# Reading an antibody interface with an acyl carrier protein

The target is an acyl carrier protein from Pseudonocardiaceae: MGQGGTPGRDDIVAILAGLDGRSADDVPERIESMELAWLVHQVEQRYGVRVELDEDQYGRMTTVSGAADVLREAIGTT

The starting antibody Fv, with heavy (H:) and light (L:) chains each numbered sequentially: VH: QVQLVQSGAEVKKPGASVKVSCKASGYTFTLYFIHWVRQAPGQGLEWMGYIDPEDGNAKYNEKFKGKATMTSDTSASTAYMELSSLRSDDTAVYYCARMSLSSLALDYWGQGTTVTVSS VL: DIVMTQSPSTLSASVGDRVTITCKASQSIDNMLAWYQQKPGKAPKLLISDTDRLESGVPSRFSGSGSGTEFTLTISSLQPDDFATYFCQQLSFSLSTFGQGTKLEIK

All structures and binding effects here are computed estimates, untested by experiment.

## L:D30G and L:F93P

True or false: L:D30G in CDR-L1 with L:F93P in CDR-L3 would boost predicted affinity.

Result: False; predicted affinity stays about level. Neither the starting design nor this mutant settles into a reliable position on the target, so there are no contacts to compare. The starting design remains the current lead.

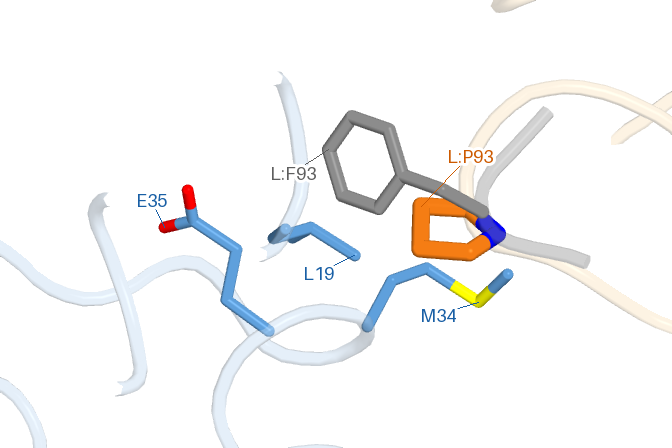
L:F93P near target Leu19, Met34 and Glu35, with the old side chain gray, the new one orange and target residues blue. The close-ups each come from a single predicted structure, whose polar contacts are dashed; only those that persist from model to model count as bonds in the text.

## H:D52L

Sort H:D52L, in CDR-H2, into one of three bins: stronger binder, weaker binder, or no change.

Result: A stronger binder, by prediction. The antibody now adopts a defined placement, with H:Leu52 just grazing target Ser33. So slight a contact hardly explains the gain, though removing a negative charge near target Glu32 may help. This mutant becomes the current lead.

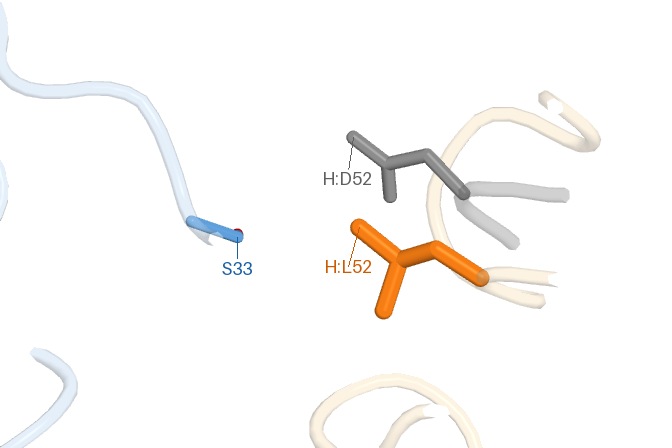
H:D52L beside target Ser33.

## L:F93P

After L:F93P alone, how well does this binder bind?

Result: It is expected to bind about as well as before. L:Phe93 rests against target Leu19, Met34, Ala37 and Trp38. Proline keeps all but Ala37, and L:Asp50 gains a hydrogen bond to target His41. A smaller nonpolar ring seems adequate for this patch, but the replacement is not kept.

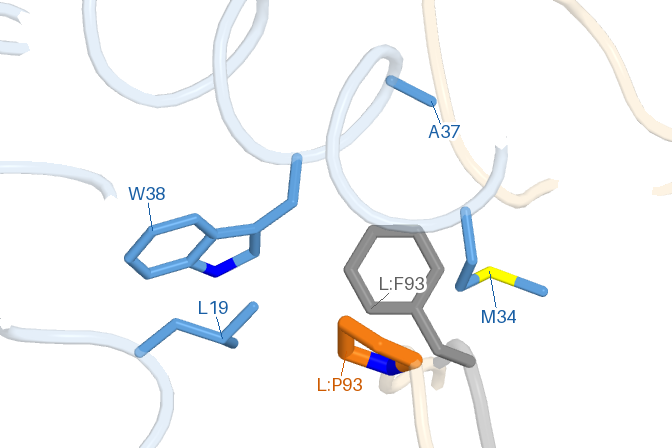
L:F93P with target Leu19, Met34, Ala37 and Trp38.

## H:L101A

True or false: H:L101A in CDR-H3 would raise modeled affinity.

Result: False; modeled affinity falls sharply. H:Leu101 lies against target Glu55 and Tyr58, and with alanine the antibody loses its defined placement. A lone methyl group probably cannot fill the space that leucine occupies. Leucine stays.

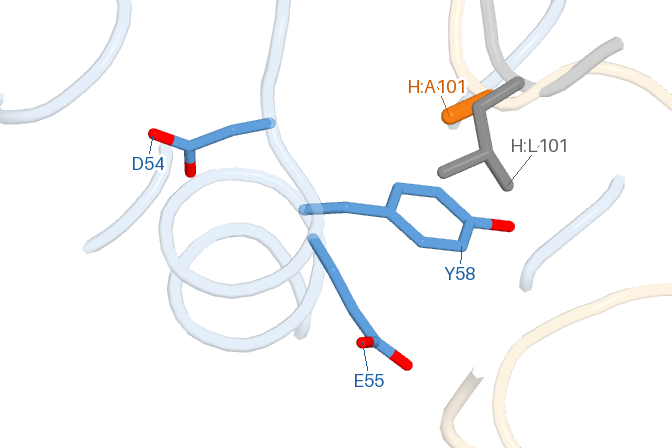
H:L101A with target Asp54, Glu55 and Tyr58.

## L:D30G

Which bin suits L:D30G alone: stronger, weaker, or unchanged?

Result: A far weaker binder is predicted. L:Asp30 only brushes target His41 and Gln42, yet with glycine the complex becomes uncertain. Those contacts do not explain so large a loss. The current lead stands.

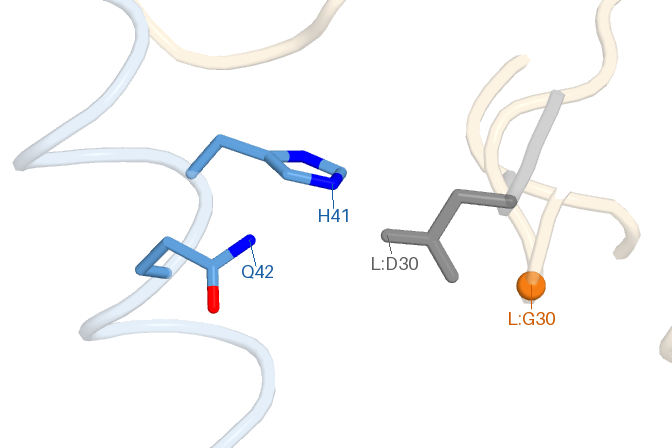
L:D30G with target His41 and Gln42.

## L:D30H

After L:D30H, how well does the antibody bind?

Result: Much less well, according to the prediction. The faint contacts with target His41 and Gln42 again give way to an uncertain complex. Since both glycine and histidine fare badly, aspartate's charge or its influence on loop shape may matter. It is retained.

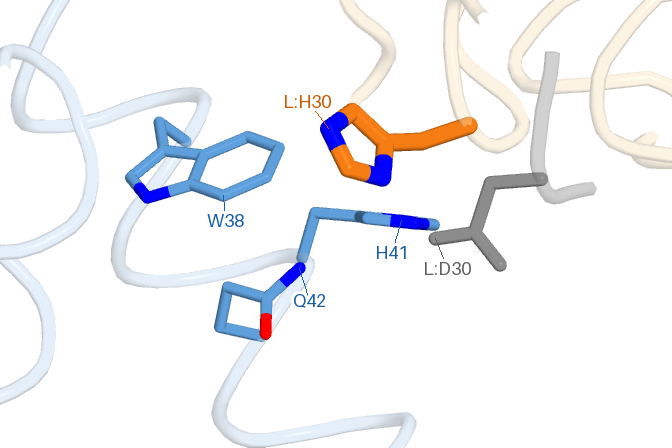
L:D30H with target Trp38, His41 and Gln42.

## H:F33P

True or false: H:F33P in CDR-H1 would boost computed affinity.

Result: True; computed affinity rises greatly. Proline meets target Ser33 and Met34, as phenylalanine does. Around it, H:Leu31 gains target Gly59 and H:Leu52 gains target Glu32 and Met34, while H:Leu101 leaves target Glu55. Proline's compact ring restricts the backbone and may let the neighboring residues seat more closely. This mutant becomes the current lead.

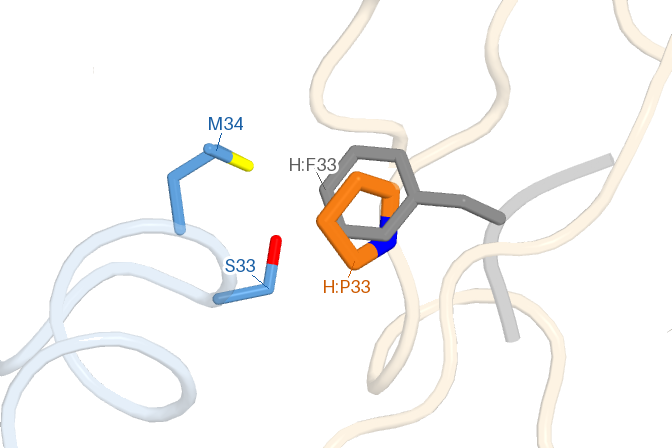
H:F33P with target Ser33 and Met34.

## H:L104Y and L:M32L

Sort the pairing of H:L104Y in CDR-H3 and L:M32L in CDR-L1: stronger, weaker, or no change.

Result: Stronger, as modeled. H:Tyr104 keeps leucine's contacts with target Ala37 and Trp38 but gives up His41. L:Leu32 sits against target Trp38 and His41, just as methionine does. The fit around the tryptophan may improve, but neither replacement can claim the credit alone. Both enter the current lead.

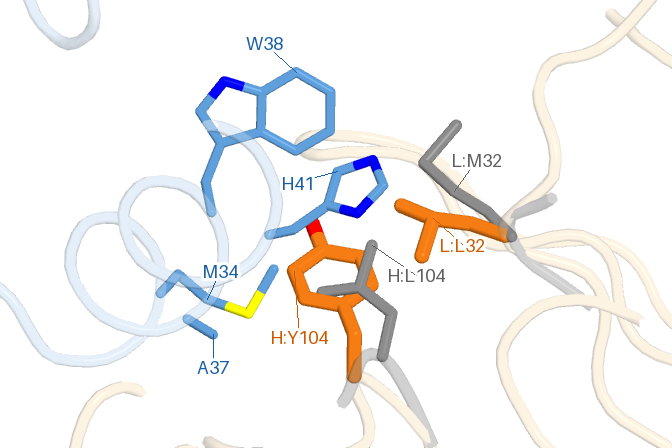
H:L104Y and L:M32L with target Met34, Ala37, Trp38 and His41.

## H:L52Y

After H:L52Y, how well does this binder bind?

Result: Predicted binding is far poorer. H:Leu52 contacts target Glu32 and Met34, whereas tyrosine meets Glu32 and Ser33. H:Glu54 loses its hydrogen bonds to target Ser33 and H:Leu31 leaves target Gly59, although L:Asp30 gains target Trp38. The bulky ring probably displaces the heavy-chain loops, and leucine stays.

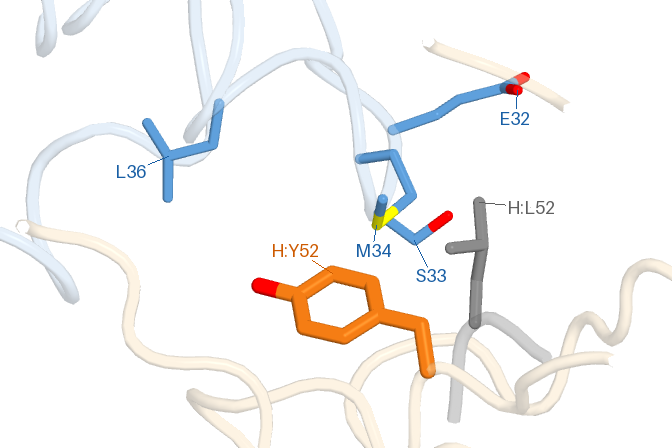
H:L52Y with target Glu32, Ser33, Met34 and Leu36.

## H:L31H

True or false: H:L31H in CDR-H1 would increase predicted affinity.

Result: False; predicted affinity goes down. H:Leu31 spreads across target Glu55, Tyr58 and Gly59, while histidine offers a hydrogen bond to Glu55 instead. That bond apparently does not repay the lost packing. The current lead is unchanged.

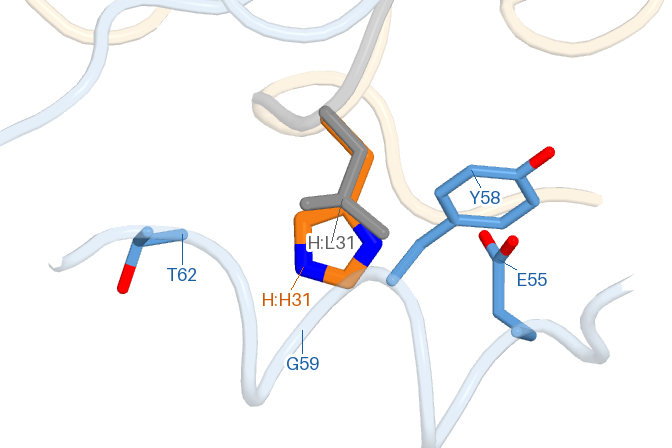
H:L31H with target Glu55, Tyr58, Gly59 and Thr62.

## H:T28N and H:L52F

Where does H:T28N in CDR-H1, combined with H:L52F, belong: stronger, weaker, or unchanged?

Result: Far weaker, by prediction. H:Asn28 keeps the backbone hydrogen bond to target Glu55 but lacks the one from threonine's side chain. H:Phe52 trades target Met34 for Ser33. H:Glu54 loses its hydrogen bonds to that serine, and H:Leu31 leaves target Gly59.

A new salt bridge from H:Glu54 to target Arg30 and a backbone hydrogen bond from H:Ser102 to target Tyr58 do not compensate. The resemblance to H:L52Y suggests that the ring is harmful, though the effects of the replacements cannot be separated. Neither is kept.

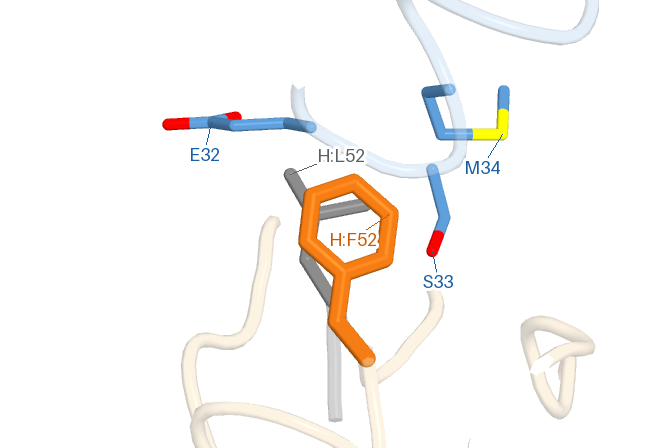
H:L52F with target Glu32, Ser33 and Met34.

## H:M99Q and H:Y104M

After H:M99Q and H:Y104M, both in CDR-H3, how well does the antibody bind?

Result: It is expected to bind less well. H:Gln99 still touches target Met34, and H:Met104 still meets target Ala37 and Trp38. However, H:Leu52 loses target Met34 and L:Phe93 loses target Trp38. A polar amide may suit this greasy patch poorly, but this mutant alone cannot assign blame. Both replacements are dropped.

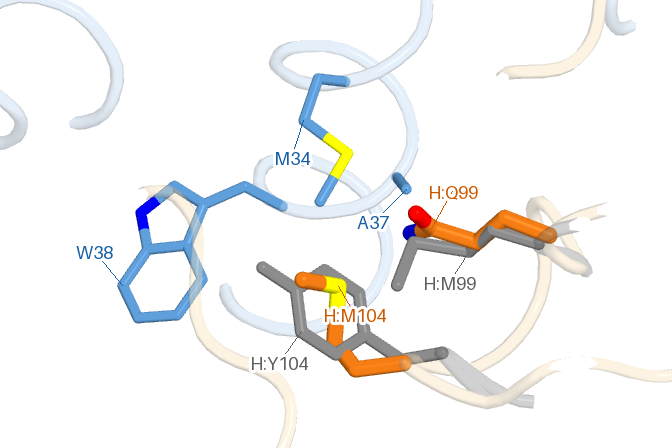
H:Y104M and H:M99Q with target Met34, Ala37 and Trp38.

## H:T30N

True or false: H:T30N in CDR-H1 would boost modeled affinity.

Result: False; modeled affinity stays roughly level. H:Thr30 only skims target Ser33, and asparagine makes no lasting contact. This peripheral position seems to contribute little, and threonine remains.

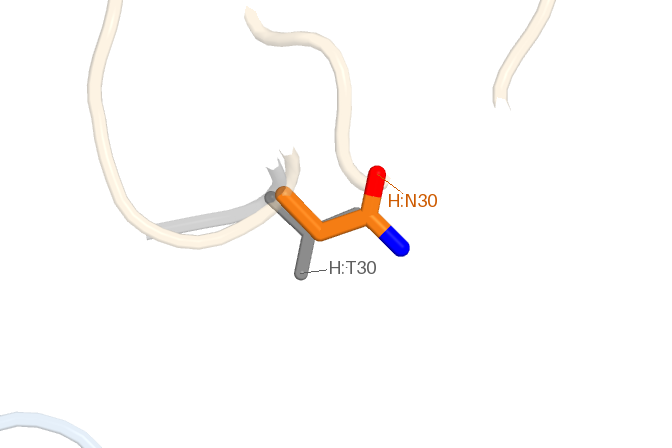
H:T30N, with no target residue near enough to draw.

## H:Y104M

Sort H:Y104M alone: stronger binder, weaker binder, or no change.

Result: Essentially no predicted change. Methionine covers target Ala37 and Trp38 as tyrosine does, although H:Leu101 loses target Leu36 and Ala37. An aromatic ring thus appears optional here, which points to H:M99Q, alone or in combination, as the cause of the earlier pair's decline. The current lead keeps tyrosine.

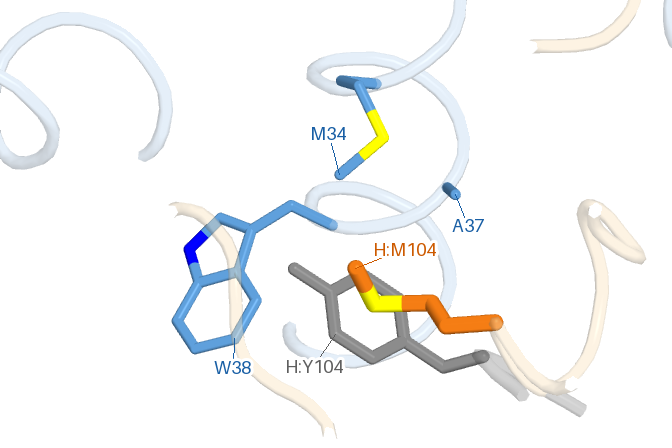
H:Y104M with target Met34, Ala37 and Trp38.

## H:P33V

After H:P33V, how well does this binder bind?

Result: Far less well, as computed. Valine still meets target Ser33 and Met34, but H:Leu31 loses target Gly59, H:Leu52 loses target Met34, and H:Glu54 loses its hydrogen bond to the target Ser33 backbone.

Polar contacts appear in their place: the H:Leu31 backbone bonds to target Ser33, H:Tyr104 bonds to the target Met34 backbone, and H:Glu54 pairs with target Arg30. The lost leucine contacts are also absent with phenylalanine, suggesting that proline's backbone geometry matters beyond its small size. Proline stays.

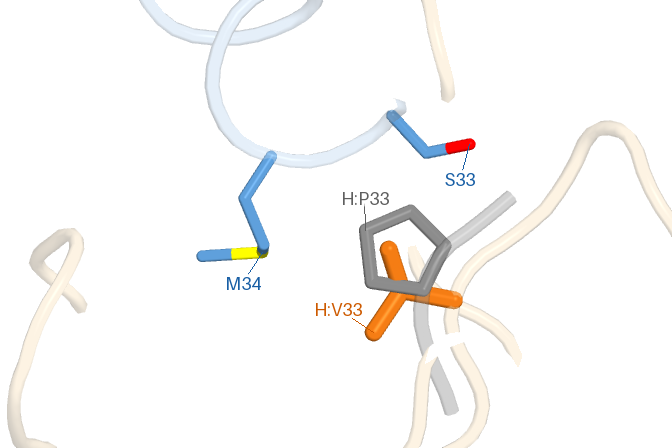
H:P33V with target Ser33 and Met34.

## H:L31K

True or false: H:L31K would raise predicted affinity.

Result: False; predicted affinity drops steeply. Lysine lies along target Glu55 and hydrogen-bonds to its backbone, but forms no salt bridge and gives up leucine's contacts with Tyr58 and Gly59. H:Glu54 loses its packing against target Ser33, while the H:Ser102 backbone gains a hydrogen bond to target Tyr58. As with histidine, polar bonding seems a poor exchange for nonpolar coverage. Leucine remains.

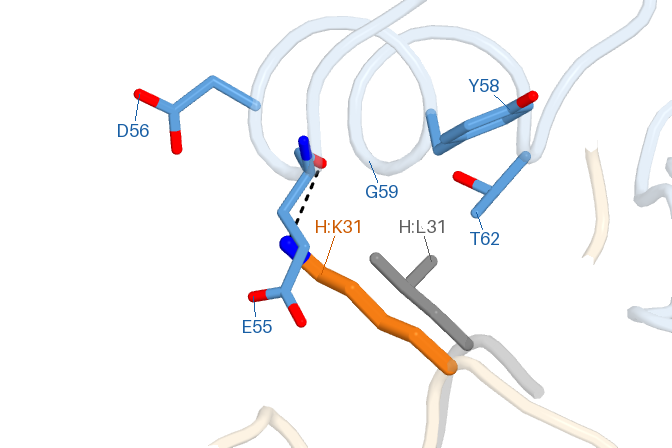
H:L31K with target Glu55, Asp56, Tyr58, Gly59 and Thr62.

## H:Y50S

Which bin takes H:Y50S in CDR-H2: stronger, weaker, or unchanged?

Result: Much weaker, as modeled. H:Tyr50 presses against target Met34, which serine scarcely reaches. H:Leu31 also loses target Gly59, H:Leu52 loses target Glu32, and H:Glu54 loses its bond to the target Ser33 backbone. The large ring probably both encloses the methionine and supports nearby contacts. Tyrosine is retained.

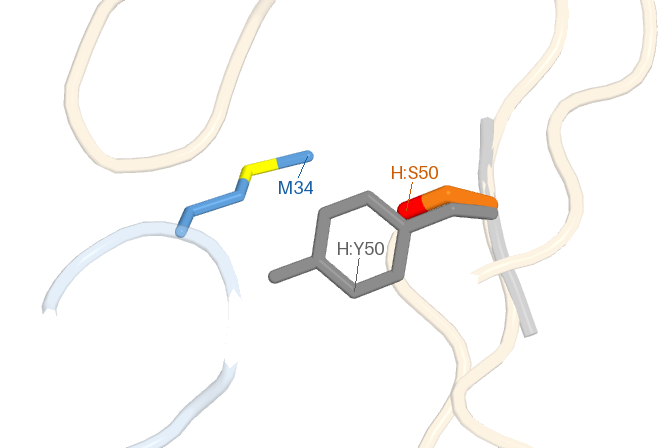
H:Y50S with target Met34, the old binder overlaid on the new pose.

## H:S102G

After H:S102G in CDR-H3, how well does the antibody bind?

Result: About as well as before, by prediction. H:Ser102 lightly touches target Glu44, Val51 and Tyr58, whereas glycine makes a backbone hydrogen bond to Tyr58. Added flexibility may offset that bond. The current lead stands.

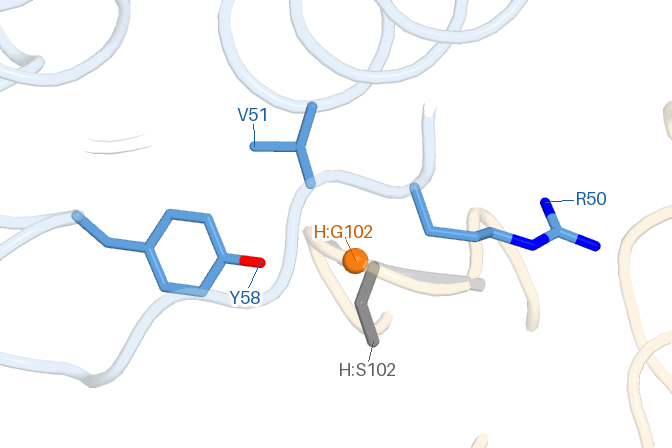
H:S102G with target Arg50, Val51 and Tyr58.

## The final design and what this target wants

The best design carries H:F33P, H:D52L, H:L104Y and L:M32L. It has a confidently modeled interface and is predicted to bind far better than the starting antibody.

Its sequence: VH: QVQLVQSGAEVKKPGASVKVSCKASGYTFTLYPIHWVRQAPGQGLEWMGYILPEDGNAKYNEKFKGKATMTSDTSASTAYMELSSLRSDDTAVYYCARMSLSSYALDYWGQGTTVTVSS VL: DIVMTQSPSTLSASVGDRVTITCKASQSIDNLLAWYQQKPGKAPKLLISDTDRLESGVPSRFSGSGSGTEFTLTISSLQPDDFATYFCQQLSFSLSTFGQGTKLEIK

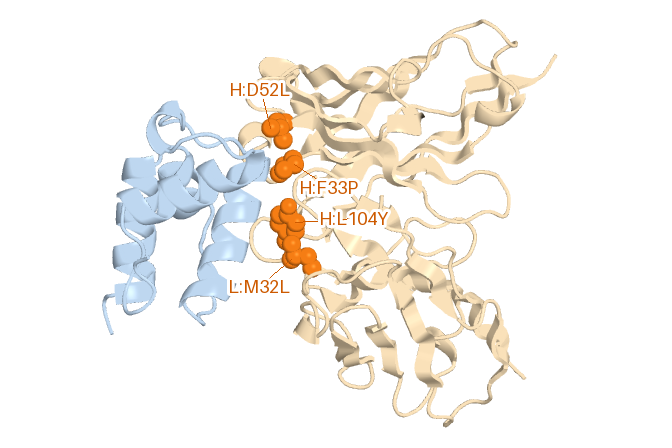
The whole final complex, with the target pale blue, the binder pale orange and side chains that differ from the start as orange spheres.

The predictions favor a largely nonpolar enclosure around target Met34, built from H:Pro33, H:Tyr50, H:Leu52, H:Met99 and L:Phe93. They prefer proline at H:33, a large ring at H:50, leucine over aspartate or an aromatic at H:52, and probably a nonpolar side chain at H:99.

Near target Tyr58, they favor leucine at both H:31 and H:101. Around target Trp38, where L:Leu32 also sits, there is more latitude: tyrosine and methionine fare alike at H:104, as do phenylalanine and proline at L:93 in an earlier lead.

Polar contacts border these patches. H:Thr28 and H:Tyr32 hydrogen-bond to target Glu55, H:Glu54 to target Ser33, and H:Asn57 to target Glu32, while L:Arg53 forms a salt bridge with target Glu44. None of these antibody residues is tested in isolation.

The predictions argue against shrinking H:Tyr50 or H:Leu101, placing polar or charged side chains at H:31, or exchanging L:Asp30 for glycine or histidine, however marginal its contacts look. They generally favor preserving close nonpolar packing over trading it for new hydrogen bonds or salt bridges.